Designing an antibody against an AsnC/Lrp domain protein

A phenylalanine on a helix is the only aromatic residue in this site on a bacterial transcription regulator, an AsnC/Lrp ligand binding domain-containing protein. The binder is an antibody Fv. Every structure and binding verdict here is computed, not measured.

Target sequence: MTKGYLLIKLVPGLEGEALSQIRATQGVVDVTLVFGQWDAIAVAEAKTLFELTKIVVGEIRGVQGVQDTTTLLEAEL

Starting antibody: VH: QVQLQESGPGLVKPSQTLSLTCSFSGFSSSTDILVLGWIRQPSGKGLEWLAHIFYNDEKYYNPSLKSRLTISKDTSKNQVSLKITSVTAADTAVYFCAHDSLDSSEGSYWGQGTLVTVSS VL: DIQMTQSTSSLSASVGDRVTITCRASQSIRKSLNWYQQKPGKAVKLLIYYASFLQSGVPSRFSGSGSGTDYTLTISSLQQEDFATYFCQQDYDYRLTFGQGTKLEIK

Predicted structure:
């Protein structure tokens, strides 16, 4: 399994709808609202990095109310 | 400024191995180079995807060409390479490397392409 | 493989026209569809990803739409620099495939 952490900026007024859809997205295992320059952090998992990129680029960015994303990939020690 | 530049031999004889190199620069961090890939275009024809390599060394090959293709990276040189064995005239094309990132501000970038001709 | 079909190989238009280019997939690709612009001697440029999202630095006159098997690229008011060849490409499957291209020519 490959894991990514998505820093998400949400369109004001659409946060609730966006978060509901992000939580319902296949491969998303957690979503947390945060304070700061980002509005939420999502955790996504997939079998391969290719599949993870489809979750980030396609499914999550396609959610109405998602303004921007930056993805941090899990590092190995 | 993200930059990609292909380097290749220009002319290769049939049955030989074609070696291509993509040099990349201008990325803000090593995570900006999530995946690099190779696409080719024969003259007057469409685009054909050849292979991708991800930062974690995951590799994907076009199944119709897989037995002839090898993709590799050298992070110390900021390079990704592609080898195509046993070339024929059908391998004559412009070869592009392309980058994709998960960061929405970095996007996707292609090189300008390098022409490779397979001819006796 | 998922076949991508652009039924129009060449299209003539004038500056200021609204232009629509279509692309059909041989199966549903769930909006995993990208649009590219290619000019002779230039790097290929991504315009639209995931069917409808505008790539950074691409003018807002470009837009994409579609779902399932049928997708479109629209240029709302054609500019001189928009004369080029346009390709669709699916990334629903790791075996990436491209449409044949639609060449947009000045009328």

H: and L: mark the heavy and light chains, each numbered sequentially rather than by an antibody scheme. Target residues have no prefix. Each mutant is made from the parent, the best design so far.

Should we expect H:F54W, H:Y55V, L:F53Q and L:Y94F to boost binding? H:F54 rests on L49 and F50, H:Y55 on L49 and L73, and L:F53 on R61 and G62, while L:Y94 grazes F50. No, expect no change, and the parent stays. Tryptophan preserves the aromatic packing, while H:V55 and L:Q53 make only faint contact, suggesting that those two rings are dispensable here.

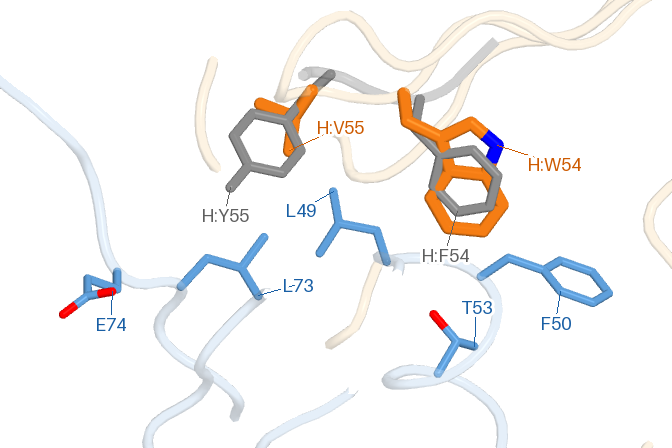
H:F54W and H:Y55V near L49, F50 and L73, with old side chains gray, new ones orange and target residues blue. Only one of the repeated predictions is pictured each time, with dashes for its possible hydrogen bonds; some don't hold up in repeat predictions, and the text doesn't count them.

What happens to binding with H:N56M, H:E58H, L:S32W and L:D91K? H:N56 brushes L49, H:E58 lies against T48 and hydrogen-bonds to the L49 backbone, and both light-chain residues hydrogen-bond to K54. Binding likely falls sharply. No reliable pose emerges, so contacts cannot explain the loss.

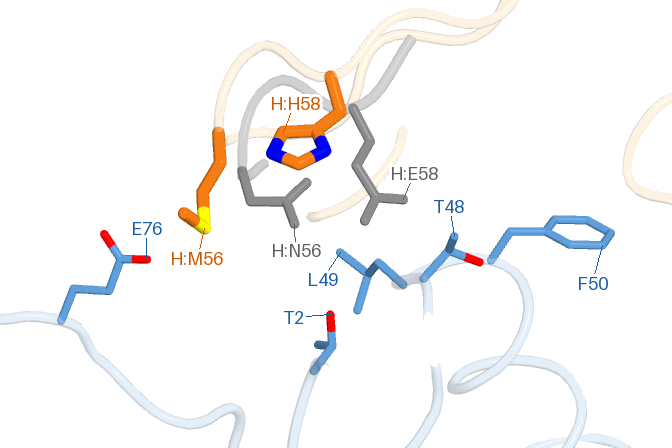
H:E58H and H:N56M, laid onto the parent's pose, near T48, L49 and F50.

Is H:E58V with H:S104Y likely to strengthen binding? H:E58 holds the L49 backbone, and H:S104 hydrogen-bonds to D68 and the T69 backbone. No, it probably weakens it. The pose is again uncertain. Both unplaceable mutants lack H:E58, hinting that its hydrogen bond matters.

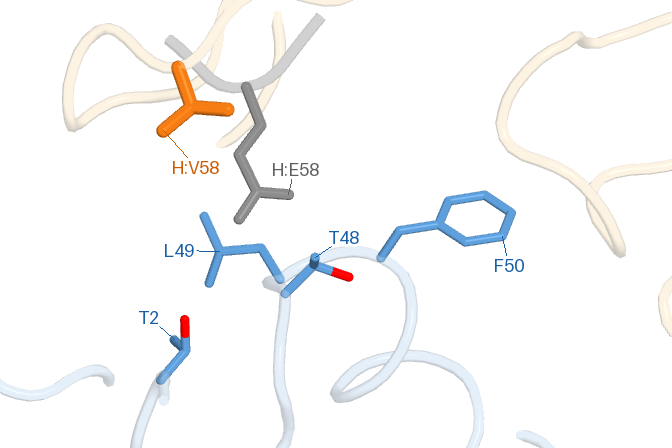
H:E58V near T48, L49 and F50.

Is the H:Y55F, L:Y50R mutant expected to keep, gain or lose binding? H:Y55 covers L49 and L73, and L:Y50 sits against G58. It is likely to keep it, so the parent stays. Phenylalanine retains the packing, and arginine adds a bond to the G58 backbone and a salt bridge to E59, perhaps too exposed to water to help.

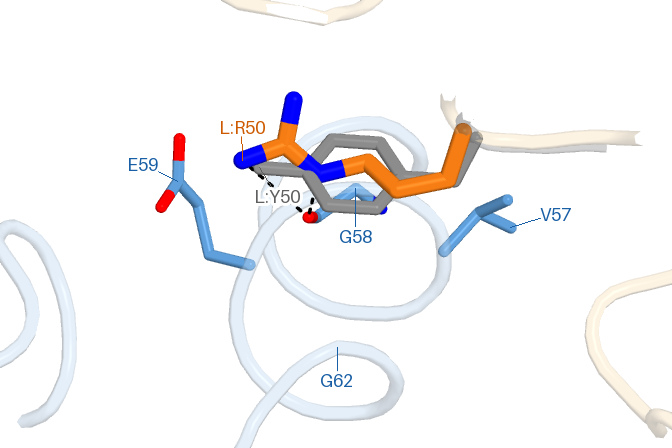
L:Y50R near G58 and E59.

Should we expect H:Y55F with L:F53L to boost binding? H:Y55 meets L49 and L73, and L:F53 meets R61 and G62. No, expect no change, and neither mutation is kept. Both replacements retain their partners, so the tyrosine hydroxyl and the light-chain ring seem unnecessary.

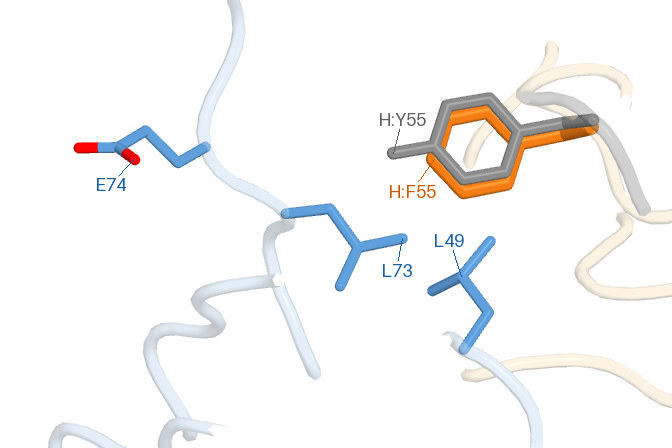
H:Y55F near L49 and L73.

What happens to binding with H:D103L and L:Y92R? H:D103, in CDR-H3, skims T69 and T70, while the L:Y92 backbone, in CDR-L3, bonds to K54. Binding likely stays put, as does the parent. Leucine nestles against T53, V56 and T71 and makes backbone bonds to R61 and T71, but arginine loses the K54 bond. Gains and losses may cancel.

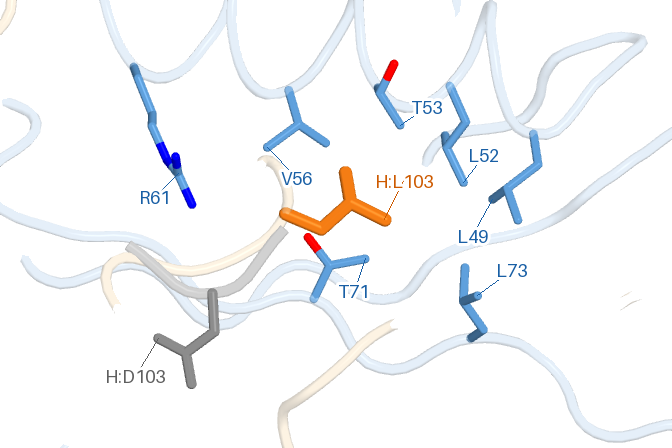
H:D103L near T53, V56 and T71, with the parent laid onto the new pose.

Are H:D32S, H:Y55F, H:S104G and L:Y92W likely to strengthen binding? H:D32 has no steady partner, H:Y55 covers L49 and L73, H:S104 bonds to D68 and T69, and the L:Y92 backbone bonds to K54. Yes, likely by a lot, and this mutant becomes the parent.

The pose shifts. L:W92 keeps its backbone bond and spreads across K54, V57 and G58, the H:G104 backbone bonds to R61, and H:S32 and H:D103 bond to T71, while H:F55 only grazes L73. Plausibly, G58's lack of a side chain leaves room for the broad ring, and glycine lets CDR-H3 settle, but no single mutation can be credited.

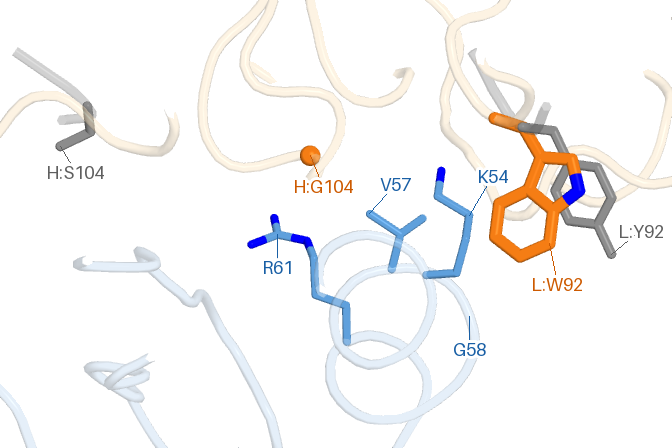
L:Y92W and H:S104G near K54, V57, G58 and R61, with the earlier parent laid onto the new pose.

Is the H:L102N, L:R30S mutant expected to keep, gain or lose binding? H:L102 leans on T53, and L:R30 bonds to the G58 backbone. It is likely to lose binding. Asparagine hydrogen-bonds to T53, while serine makes no lasting contact. The new bond may not repay the lost packing and arginine's reach.

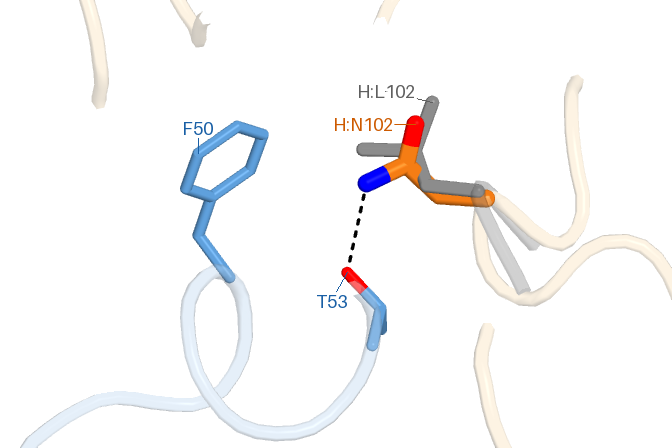
H:L102N near F50 and T53.

Should we expect H:I33L with L:D91L to boost binding? H:I33, in CDR-H1, contacts T53, T71 and L73, while L:D91 grazes K54. Yes, a boost is likely, giving a new parent. H:L33 fits against L49, L52 and T71, and neighboring residues form new hydrogen bonds with T70 and T71. L:L91 has no steady partner. CDR-H1 may sit better, though either mutation could be responsible.

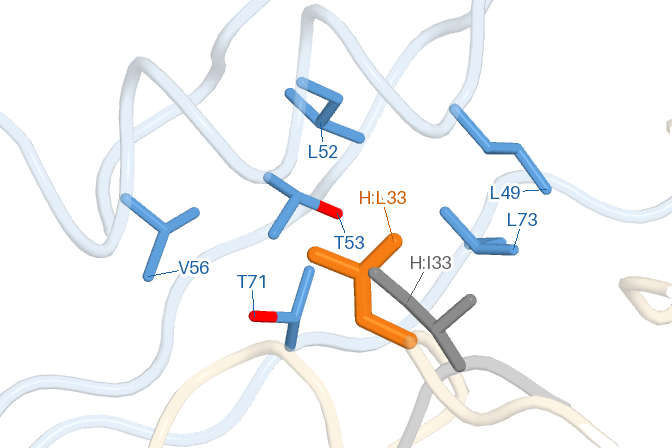
H:I33L near L49, L52 and T71.

What happens to binding with H:G104D and L:Y50W? The glycine backbone bonds to R61, and the tyrosine rests against that same arginine. Binding likely drops steeply. Aspartate scarcely touches R61 despite its opposite charge, and tryptophan meets V57 instead. Loosening both holds on R61 is a plausible cause.

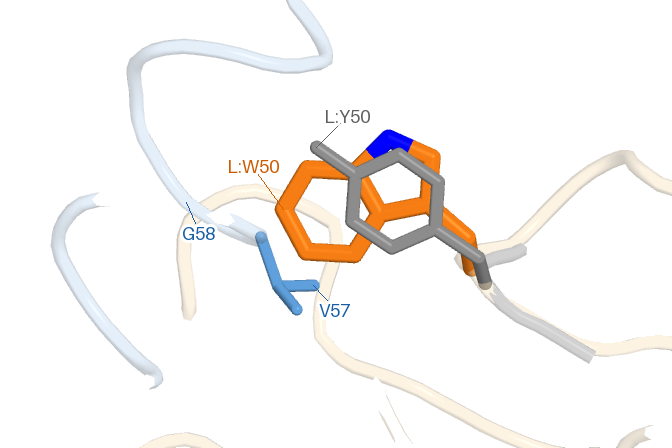
L:Y50W near V57 and G58, with the parent laid onto the new pose.

Is L:S32Y with L:Y94F likely to strengthen binding? L:S32 brushes V57, and L:Y94 lies against F50. No, it probably weakens it greatly. L:F94 still meets F50, and L:Y32 presses on K54 and bonds to its backbone, but CDR-H1 loses its bonds to T70 and T71. Bulk at L:32 may nudge the antibody out of place.

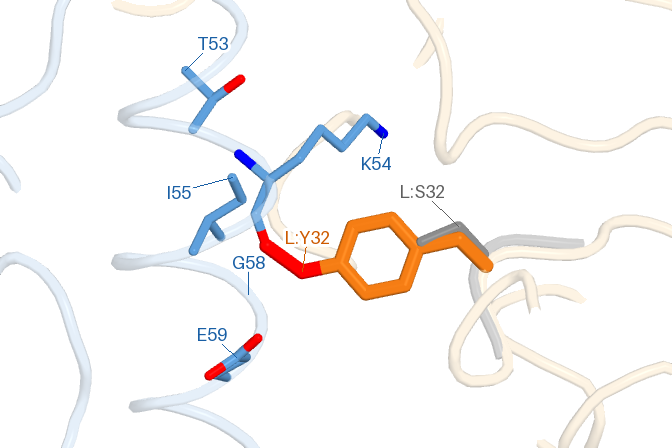
L:S32Y near K54 and G58, with the parent laid onto the new pose.

Is the L:F53S, L:R95P mutant expected to keep, gain or lose binding? L:F53 now only skims R61, and L:R95 has no steady contact. It is likely to gain binding, and it becomes the parent. Neither new residue engages the target. Elsewhere H:F54 gains packing with F50, H:L102 with T53 and H:D103 with T71, while CDR-H1 gives up its bonds to T70 and T71. The effect looks indirect, perhaps through proline stiffening CDR-L3.

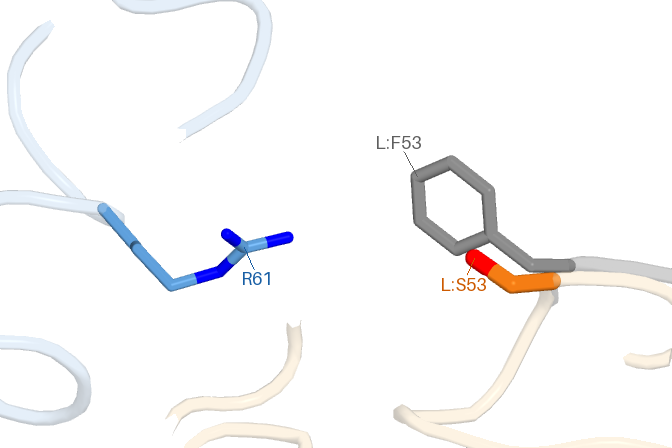
L:F53S near R61.

Should we expect H:F55Y, H:D103T, H:G104I and L:W92R to boost binding? H:F55 covers L49 and L73, H:D103 touches V56 and bonds to T71, H:G104 bonds to R61, and L:W92 spans K54, V57 and G58. No, expect a large decline. H:Y55 keeps its packing and H:I104 still bonds to R61, but H:T103 loses T71 and L:R92 puts positive charge beside K54. Arginine was tolerated here earlier, so losing the tryptophan and the T71 bonds may matter more than repulsion.

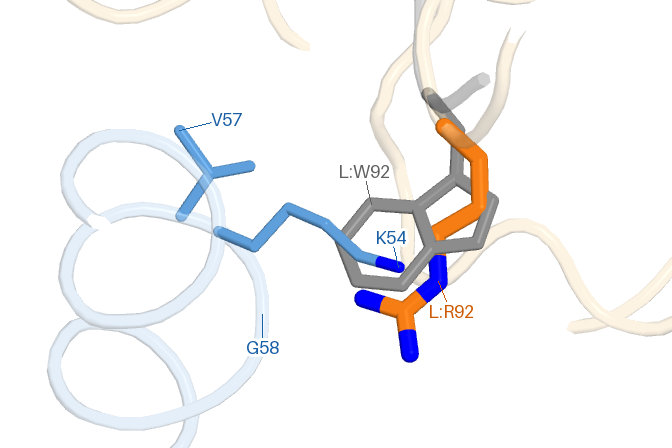
L:W92R near K54, V57 and G58.

What happens to binding with H:N56V, H:D103F, L:S32F and L:W92Q? H:N56 touches L49, H:D103 holds V56 and T71, L:S32 grazes V57, and L:W92 spans K54, V57 and G58. Binding likely falls a long way. In a shifted pose, H:V56 meets L73, H:F103 lies along the helix from F50 to G58, and L:F32 and L:Q92 contact K54. These contacts apparently cannot replace the tryptophan's packing and the lost bonds to T71 and the L49 backbone.

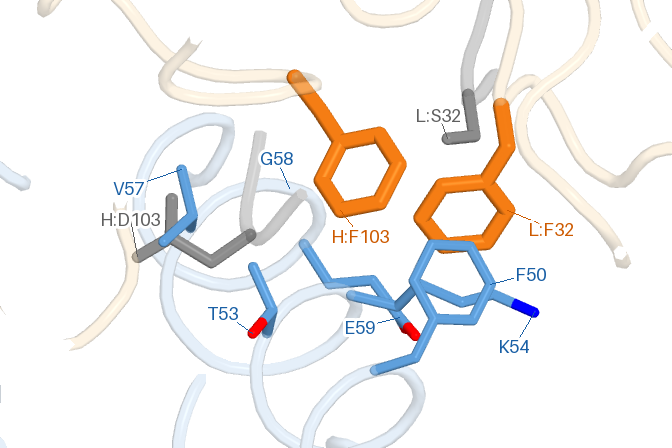
H:D103F and L:S32F near F50, T53, K54 and V57, with the parent laid onto the new pose.

Is H:F54V with H:G104S likely to strengthen binding? H:F54 covers L49 and F50, and the H:G104 backbone bonds to R61. No, it probably weakens it severely. Valine reaches only L49, serine loses the R61 bond, and H:E58 releases the F50 backbone. Both the missing ring and a less flexible loop could contribute.

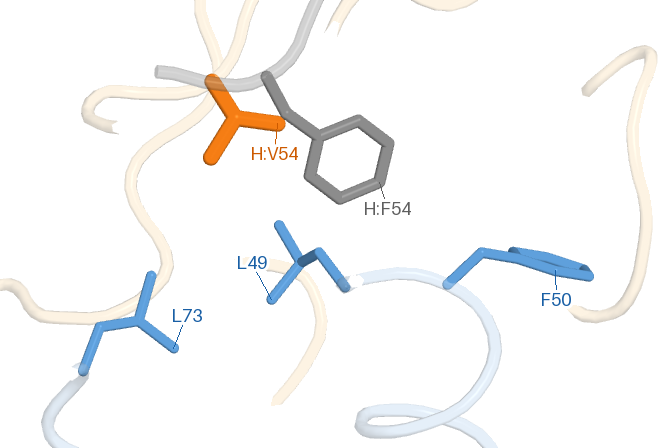
H:F54V near L49 and F50.

Is the H:F55Y, H:G104S, L:W92Y, L:Y94K mutant expected to keep, gain or lose binding? H:F55 meets L49 and L73, H:G104 holds R61, L:W92 spans K54, V57 and G58, and L:Y94 meets F50. It is likely to lose binding. H:Y55 disengages, H:S104 touches R61 without the hydrogen bond, L:Y92 covers only K54, and L:K94 still reaches F50. Thinner contact along the helix may explain the decline.

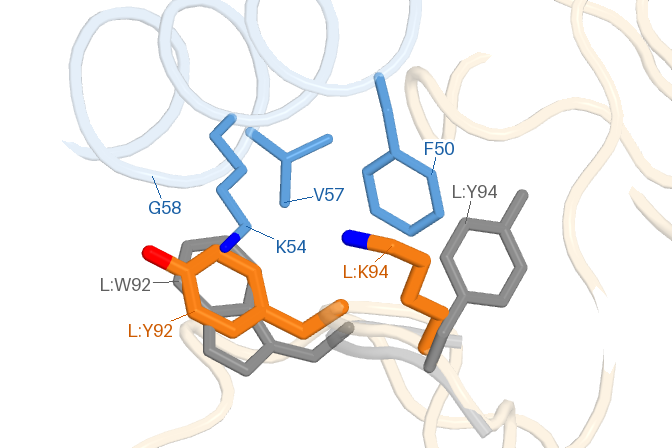
L:W92Y and L:Y94K near F50, K54, V57 and G58.

The best design is therefore the parent formed by adding L:F53S and L:R95P, which also carries H:D32S, H:I33L, H:Y55F, H:S104G, L:D91L and L:Y92W. Its interface is modelled with confidence, and it is predicted to bind far better than the start.

Final antibody: VH: QVQLQESGPGLVKPSQTLSLTCSFSGFSSSTSLLVLGWIRQPSGKGLEWLAHIFFNDEKYYNPSLKSRLTISKDTSKNQVSLKITSVTAADTAVYFCAHDSLDGSEGSYWGQGTLVTVSS VL: DIQMTQSTSSLSASVGDRVTITCRASQSIRKSLNWYQQKPGKAVKLLIYYASSLQSGVPSRFSGSGSGTDYTLTISSLQQEDFATYFCQQLWDYPLTFGQGTKLEIK

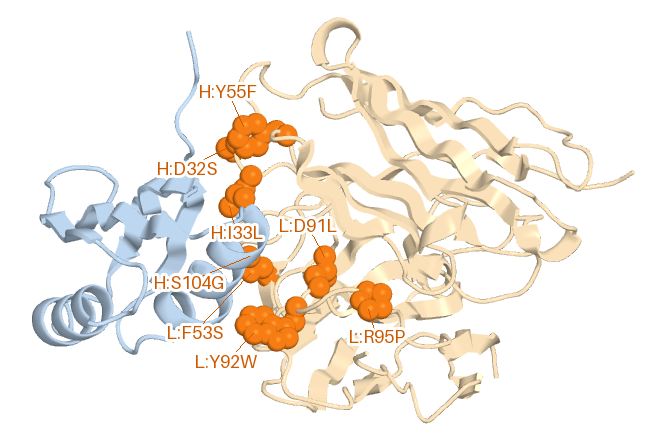
The final complex, with the target pale blue, the binder pale orange and side chains changed from the start as orange spheres.

Because the mutations came in groups, the preferences at each position are inferences. The predictions favor hydrophobic cover over L49, F50 and L73, with leucine at H:33 and an aromatic ring at H:54, supported by rings at L:94 and the more tolerant H:55. They favor acidic hydrogen-bond acceptors at H:58, facing T48 and the L49 and F50 backbone, and at H:103, facing T71. Along the helix, they favor tryptophan at L:92 across K54, V57 and G58, and glycine at H:104 offering its backbone to R61. They disfavor bulky rings at L:32, replacing H:E58, shrinking H:F54 or L:W92, and restoring a side chain at H:104, even when the mutant gains contacts elsewhere.